# Mutating a nanobody against Campylobacter ThiS

The target was the thiamine biosynthesis protein ThiS from Campylobacter.

Target sequence: MVEIKVNGEILHFNISLSVSELLEFKNFKTERIAVELDGKILKKSFWNSTKITNGQIYEIVELVGGG

Starting nanobody, numbered sequentially along the chain: EVQLQASGGGLVQAGGSLRLSCAASGRIFDRDVVAWFRQAPGKEREFVTAIYWSVDIWSYTDSVKGRFTISRDNAKNTVYLEMNSLKPEDTAVYYCATGRNPWYTFLRDEDSYEYWGQGTQVTVSS

Modelled complex:
């Protein structure tokens, strides 16, 4: 049983997920977001290899472009 | 198009249990979410819990933590809410709702849900 927060929303699951899989399931536009894991930026190159584990806190922000 | 039928409500004493059912007619898609909301008299409707239709991912509001369990039976096109250790504060009309997990939205937001059932009354006496 895994429990995490994503943008303040608590999610539970009992399956193995990578960060990349979570982003895809939540239908984020991955080219336009930054991911923060437990207060630190998680670079896109690590999304496929990072497994989601109990107690992690994700903040996913849209890179708004005006600029 | 999806039509939802919530059932299983009733009157119970505090500490009791109820099981609600949300039966869907029509197609629920793989990315869709089914949620329970509730509305007590004189209050705004609030999120209770949600589960994804095709993956075992779910969420719940803090006030029901450890007491309510959401589940689904894809073969019966039905979602269940097991409510234990009921409190008078849980008294409300319980609605089920379904919708596509939209872009950048939260499971807690009513705007995430396109189809709503008529609700079932849960009354918890002290």

All structures and outcomes here were computed, and no affinity was measured.

## Arginine in place of Ser54, glycine in place of Trp103

Computed binding stayed about level, so the starting design remained the reference. Position 54, in the nanobody's CDR2 loop, made no lasting target contact as either residue. In CDR3, Trp103 had rested against target Asn27, Phe28 and Lys29, while glycine only grazed that loop. The large ring appeared dispensable here, unless the arginine offset its loss.

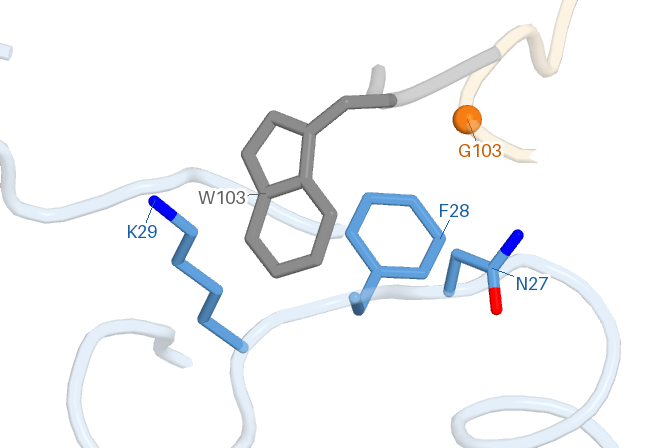
Glycine in place of Trp103 near target Asn27, Phe28 and Lys29, with the old side chain gray, the new residue orange and the target blue. Here and below, any dashes link polar atoms that lie close in one sampled model; the text follows the consensus of the predictions, so the two can differ.

## Leucine in place of Asn101, glycine in place of Tyr104 and Thr105

Predicted affinity increased, and this CDR3 mutant became the reference. Where Asn101 and Thr105 had hardly reached the target, Leu101 lay against target Lys26 and hydrogen-bonded through its backbone to Asn27, and Gly105 made a backbone bond to Lys26. Gly104 gave up the tyrosine's packing on target Phe28. Removing side chains may have let the main chain approach more closely, though no single mutation could be credited.

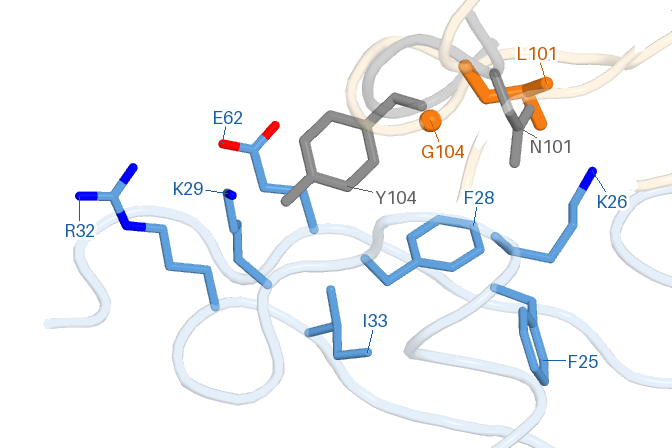
Glycine in place of Tyr104 and leucine in place of Asn101, with target Phe25, Lys26 and Phe28.

## Leucine in place of Asp56, tryptophan in place of Ile57, tyrosine in place of Leu107

Computed binding went down sharply, and no reliable complex emerged. In the reference, Ile57 sat against a hydrophobic patch of target Leu11, Leu17 and Phe25, Asp56 skimmed the surface, and Leu107 met target Glu9. Tryptophan may have been too bulky for the patch, but the new contacts could not be examined.

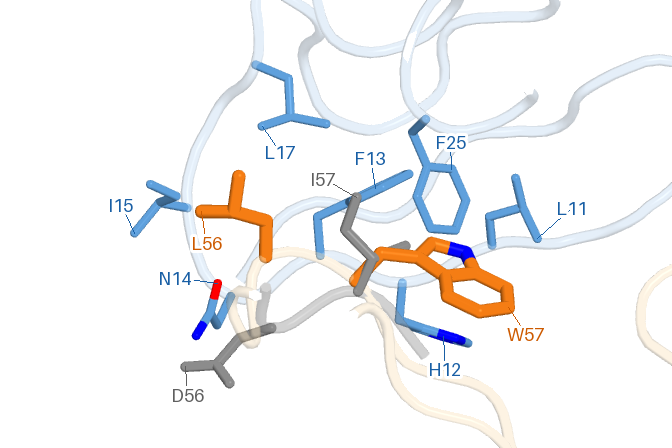
Tryptophan in place of Ile57 and leucine in place of Asp56, with target Leu11, Phe13, Leu17 and Phe25.

## Methionine in place of Val34, arginine in place of Ser54

This pair was predicted to be helpful and was carried forward. Neither position 34, in CDR1, nor position 54 touched the target consistently before or after. Elsewhere, the nanobody's Trp58 gained contact with target Asn14, and Ile57 lost target Leu11. The contacts offered no clear explanation for the gain.

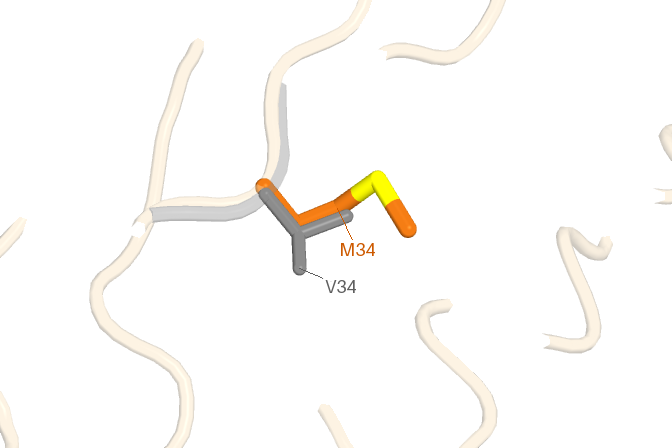
Methionine in place of Val34, with no target residue near enough to draw.

## Proline in place of Asp56, methionine in place of Gly104, isoleucine in place of Phe106

Predicted affinity decreased, and the reference stood. Pro56 gained packing against target Ile15, and Met104 against target Phe28 and Val61. However, Ile106 kept only target Glu9, where phenylalanine had also covered Asn7, and the nanobody's Tyr52 lost its hold on target Phe25. The added hydrophobic contacts apparently did not repay the disturbance.

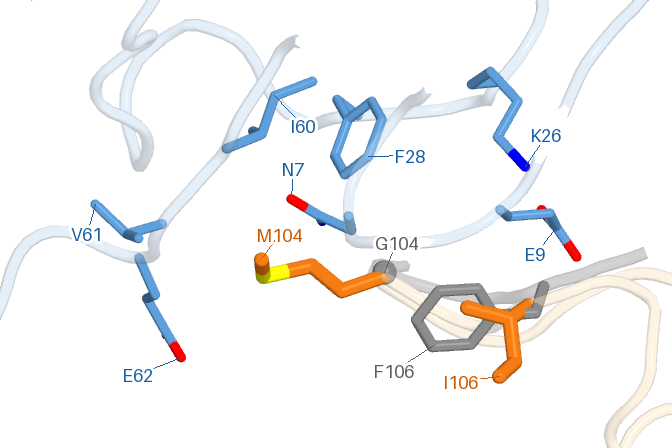
Methionine in place of Gly104 and isoleucine in place of Phe106, with target Asn7, Glu9, Phe28 and Val61.

## Histidine in place of Arg31, Ile57 and Leu107

The mutant was predicted to be very harmful and gave no dependable binding arrangement. Arg31, in CDR1, had formed a salt bridge with target Glu24, while Ile57 and Leu107 had covered hydrophobic target side chains. Histidine is polar and mostly uncharged at neutral pH, so it probably filled neither role well.

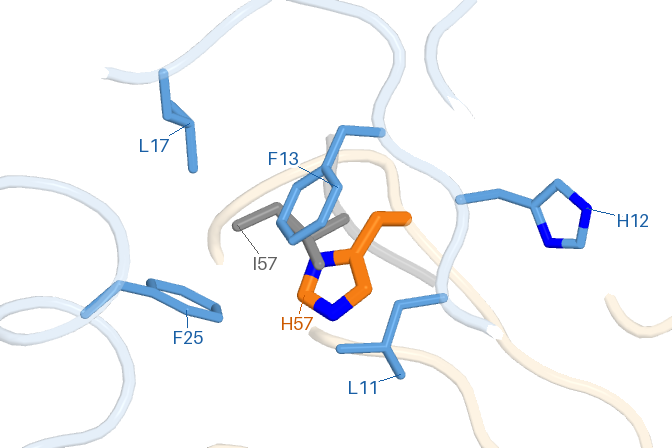
Histidine in place of Ile57, with target Leu11, Leu17 and Phe25.

## Glycine in place of Asp56, phenylalanine in place of Leu107

Computed binding went down, and neither mutation was kept. Gly56 remained as peripheral as aspartate, and Phe107 preserved leucine's contacts with target Glu9 and Leu11. The losses lay elsewhere: the nanobody's Arg108 gave up its backbone bond and salt bridge to target Glu9, and Leu101 left target Lys26. A shift in CDR3 may have been responsible.

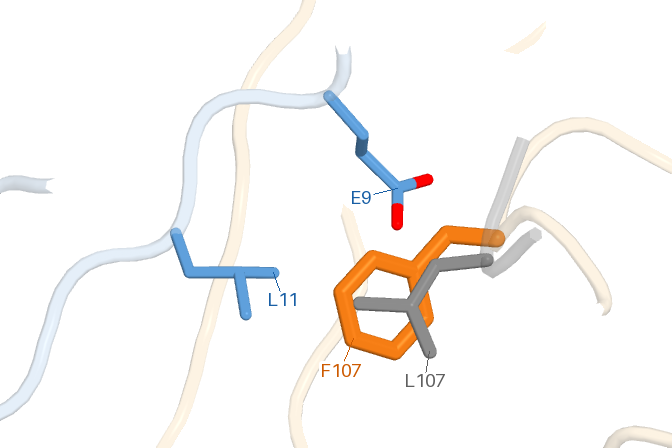
Phenylalanine in place of Leu107, with target Glu9 and Leu11.

## Histidine in place of Trp58, tyrosine in place of Gly104 and Phe106

A large decrease in predicted affinity followed. Trp58, in CDR2, had spread across target Met1, His12, Phe13 and Asn14. The smaller histidine kept the backbone pairing with His12 but packed against that residue alone. Tyr104 found no stable partner, Tyr106 lost target Asn7, and the nanobody's Arg31 lost its salt bridge. Reduced coverage at position 58 was one plausible cause.

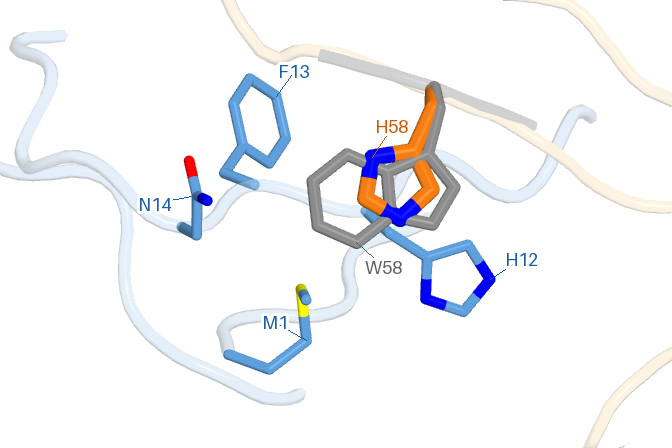
Histidine in place of Trp58, with target Met1, His12, Phe13 and Asn14.

## Leucine in place of Ile57, asparagine in place of Arg100, aspartate in place of Leu101

Computed binding fell steeply. Leu57 exchanged target Leu17 for Phe13, and position 100 lost its faint contact. Asp101 formed a salt bridge with target Lys26 but lacked leucine's packing and backbone bond, while the nanobody's Arg31 came away from target Glu24. An exposed charge pair must compete with water, which may explain why the new one did not compensate.

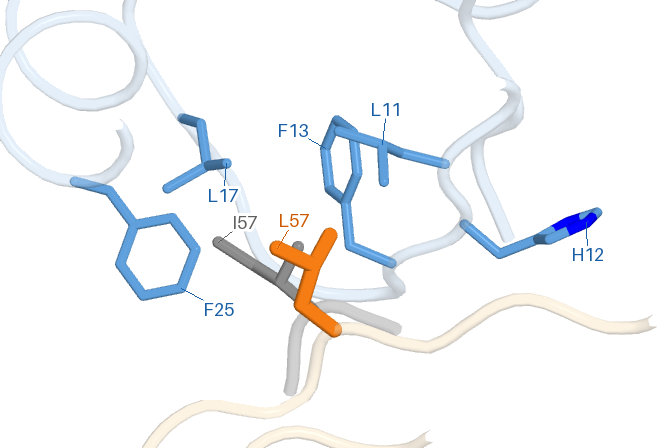
Leucine in place of Ile57, with target Phe13, Leu17 and Phe25.

## Glycine in place of Trp103, phenylalanine in place of Leu107

Together these were predicted to be harmful. Gly103 traded the ring's packing on target Lys29 and Glu62 for a backbone bond with target Asn27, while Phe107 reproduced leucine's contacts. In CDR2, Tyr52, Val55 and Trp58 each lost some packing. Glycine at 103 had been tolerated in the first mutant, so its effect may have depended on the surrounding loop.

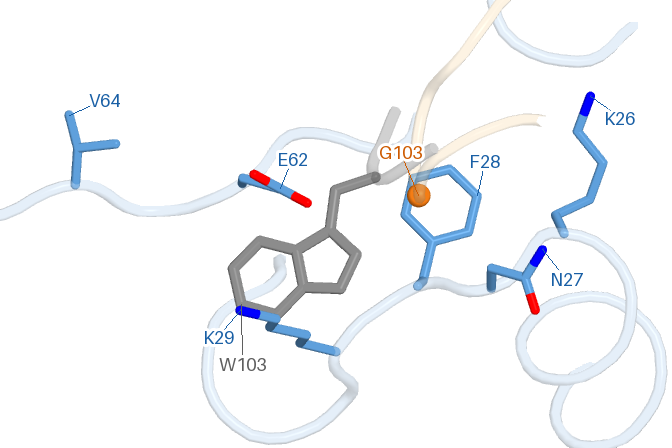
Glycine in place of Trp103, with target Asn27, Lys29 and Glu62.

## Phenylalanine in place of Tyr52, tyrosine in place of Trp58

Predicted affinity decreased with these conservative CDR2 mutations. Phe52 still leaned on target Phe25 but, lacking a hydroxyl, could not bond to its backbone. Tyr58 gained a hydrogen bond to target Asn14 and lost contact with Phe13. Either loss could have mattered, and neither smaller ring tried at 58 had matched tryptophan's coverage.

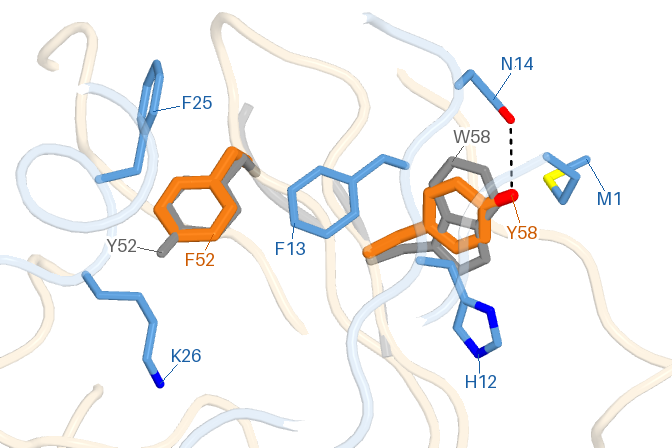
Tyrosine in place of Trp58 and phenylalanine in place of Tyr52, with target His12, Phe13, Asn14 and Phe25.

## Leucine in place of Val55, glycine in place of Asp56

Computed binding went up, making this mutant the reference. Val55 had touched target Ile15 and Phe25, whereas the longer leucine reached Leu17 and the helix residue Glu21. Gly56 stayed marginal. The nanobody's Arg54 now formed a salt bridge with target Glu24, Tyr52 switched its hydrogen bond to that glutamate, and Ile57 regained target Leu11. CDR2 seemed to have settled more snugly against the helix.

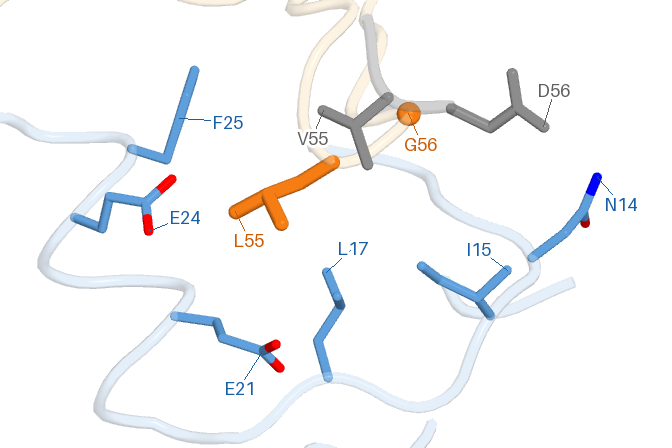
Leucine in place of Val55 and glycine in place of Asp56, with target Ile15, Leu17, Glu21 and Phe25.

## Threonine in place of Pro102, lysine in place of Trp103, phenylalanine in place of Leu107

These CDR3 mutations were predicted to be helpful, and all three entered the reference. Where tryptophan had packed against target Lys29 and Glu62, Lys103 lay along Phe28 and formed a salt bridge with Glu62, using both its hydrocarbon stem and its charged tip. Thr102, like proline, scarcely touched the target. Phe107 added target Leu11 to leucine's contact with Phe25. It had appeared in two mutants predicted to bind less well, so its value may have depended on its neighbors.

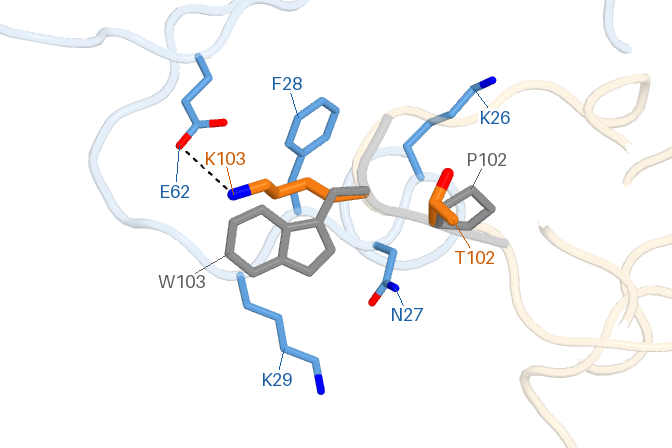
Lysine in place of Trp103 and threonine in place of Pro102, with target Phe28, Lys29 and Glu62.

## Valine in place of Ile57, asparagine in place of Gly105

Predicted affinity decreased greatly. Valine, one carbon shorter, kept target Leu11, Phe13 and Phe25 but no longer reached Leu17. Asn105 retained the backbone bond to target Lys26, while Arg31 and Tyr52 of the nanobody lost contacts with target Glu24. An underfilled patch or a crowded CDR3 could have been responsible.

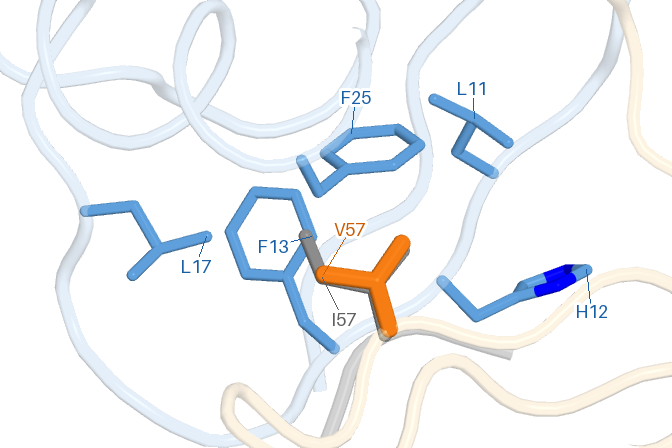
Valine in place of Ile57, with target Leu11, Phe13, Leu17 and Phe25.

## Methionine in place of Leu55, phenylalanine in place of Gly105

Computed binding dropped far below the reference. Met55 held target Leu17 but lost Glu21, and Phe105 kept the backbone bond without adding any packing. The nanobody's Arg31 and Tyr52 both let go of target Glu24. The repeated losses there hinted that a side chain at 105 disturbed the fit beyond its own position.

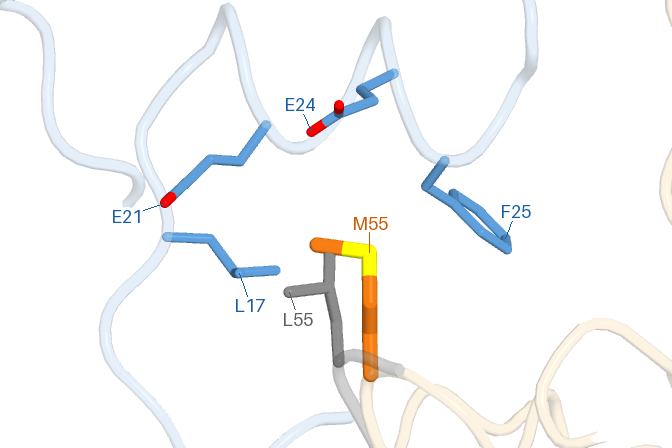
Methionine in place of Leu55, with target Leu17, Glu21 and Glu24.

## Asparagine in place of Arg31, tyrosine in place of Gly104, valine in place of Phe106

This combination was predicted to be severely harmful. Neutral Asn31 lost the salt bridge to target Glu24, and Val106 only brushed target Glu9, where phenylalanine had covered both it and Asn7. Tyr104 hydrogen-bonded to target Glu62 but gave up the backbone pairing that glycine had by then formed with target Lys26. One new anchor apparently could not replace several established ones.

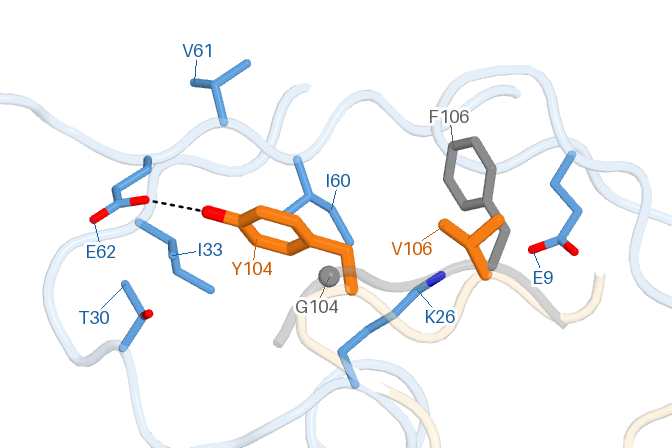
Tyrosine in place of Gly104 and valine in place of Phe106, with target Glu9, Lys26 and Glu62.

## Phenylalanine in place of Leu101, serine in place of Gly104, alanine in place of Gly105

Computed binding went down by a wide margin. Phe101 added target Lys26 to leucine's packing on Phe25 but lost the backbone bond to Asn27. Ser104 lost its pairing with target Lys26, although Ala105 kept its bond. Glycine permits backbone angles that strain other residues, so even small side chains may have reshaped this turn.

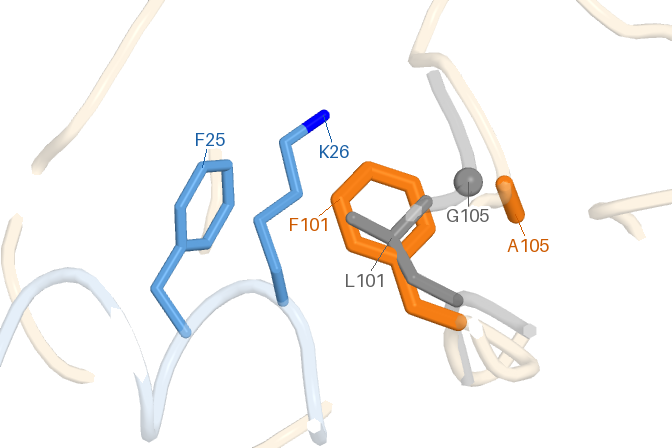
Phenylalanine in place of Leu101 and alanine in place of Gly105, with target Phe25 and Lys26.

## Serine in place of Gly56, tyrosine in place of Ser59, arginine in place of Lys103

Predicted affinity fell drastically, with no trustworthy model of the complex. Gly56 had been peripheral, and arginine preserved the charge that Lys103 had offered target Glu62. Ser59 had hydrogen-bonded to the backbone of target Ile10, so a bulky ring beside that strand was a plausible but unconfirmed cause.

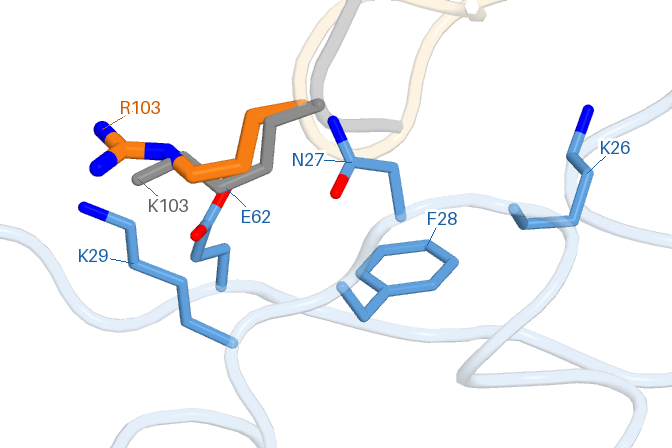
Arginine in place of Lys103, with target Phe28 and Glu62.

## Aspartate in place of Lys103, serine in place of Gly104

Computed binding went down, leaving the reference unchanged. Short, negative Asp103 could not pair with target Glu62 and only skimmed Phe28. Ser104 lost glycine's backbone bond to target Lys26, and the nanobody's Leu101 lost its bond to target Asn27. Both the charge reversal and the added side chain may have loosened CDR3.

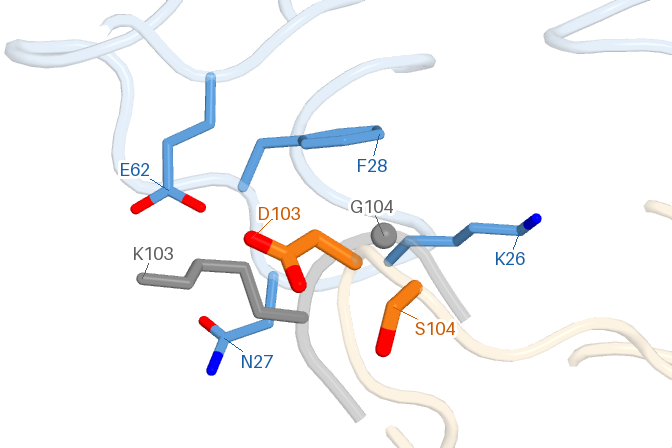
Aspartate in place of Lys103 and serine in place of Gly104, with target Lys26, Phe28 and Glu62.

## The final design

The best design was the mutant that introduced Thr102, Lys103 and Phe107, and it also carried Met34, Arg54, Leu55, Gly56, Leu101, Gly104 and Gly105. Its interface was modelled confidently, and its predicted affinity was far above that of the start.

Final sequence: EVQLQASGGGLVQAGGSLRLSCAASGRIFDRDVMAWFRQAPGKEREFVTAIYWRLGIWSYTDSVKGRFTISRDNAKNTVYLEMNSLKPEDTAVYYCATGRLTKGGFFRDEDSYEYWGQGTQVTVSS

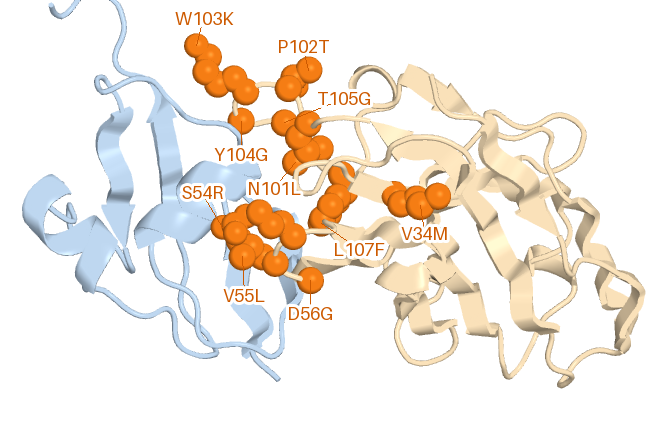
The final complex, with the target pale blue, the nanobody pale orange and side chains that differ from the start as orange spheres.

## What the predictions favored against ThiS

The predictions favored close-fitting hydrophobic side chains over target Leu11, Phe13, Leu17 and Phe25, supplied by the nanobody's Leu55, Ile57, Leu101 and Phe107. Along the neighboring target strands, they favored the broad ring of Trp58 at His12, a small hydrogen-bonding Ser59 at Ile10, and aromatic Phe106 over Asn7 and Glu9.

Acidic target residues were best met by long, positive side chains: the nanobody's Arg31 and Arg54, helped by the Tyr52 hydroxyl, at Glu24, and its Lys103 at Glu62. Target Lys26 and Asn27 were held through the backbone of nanobody residues 101, 104 and 105, with glycine preferred at the last two.

The changes to avoid, by these predictions, were replacing Ile57 or Arg31, shrinking Trp58 or Phe106, restoring side chains at 104 or 105, and placing aspartate at 101 or 103. Because every mutant combined mutations, these preferences remained inferences about individual positions.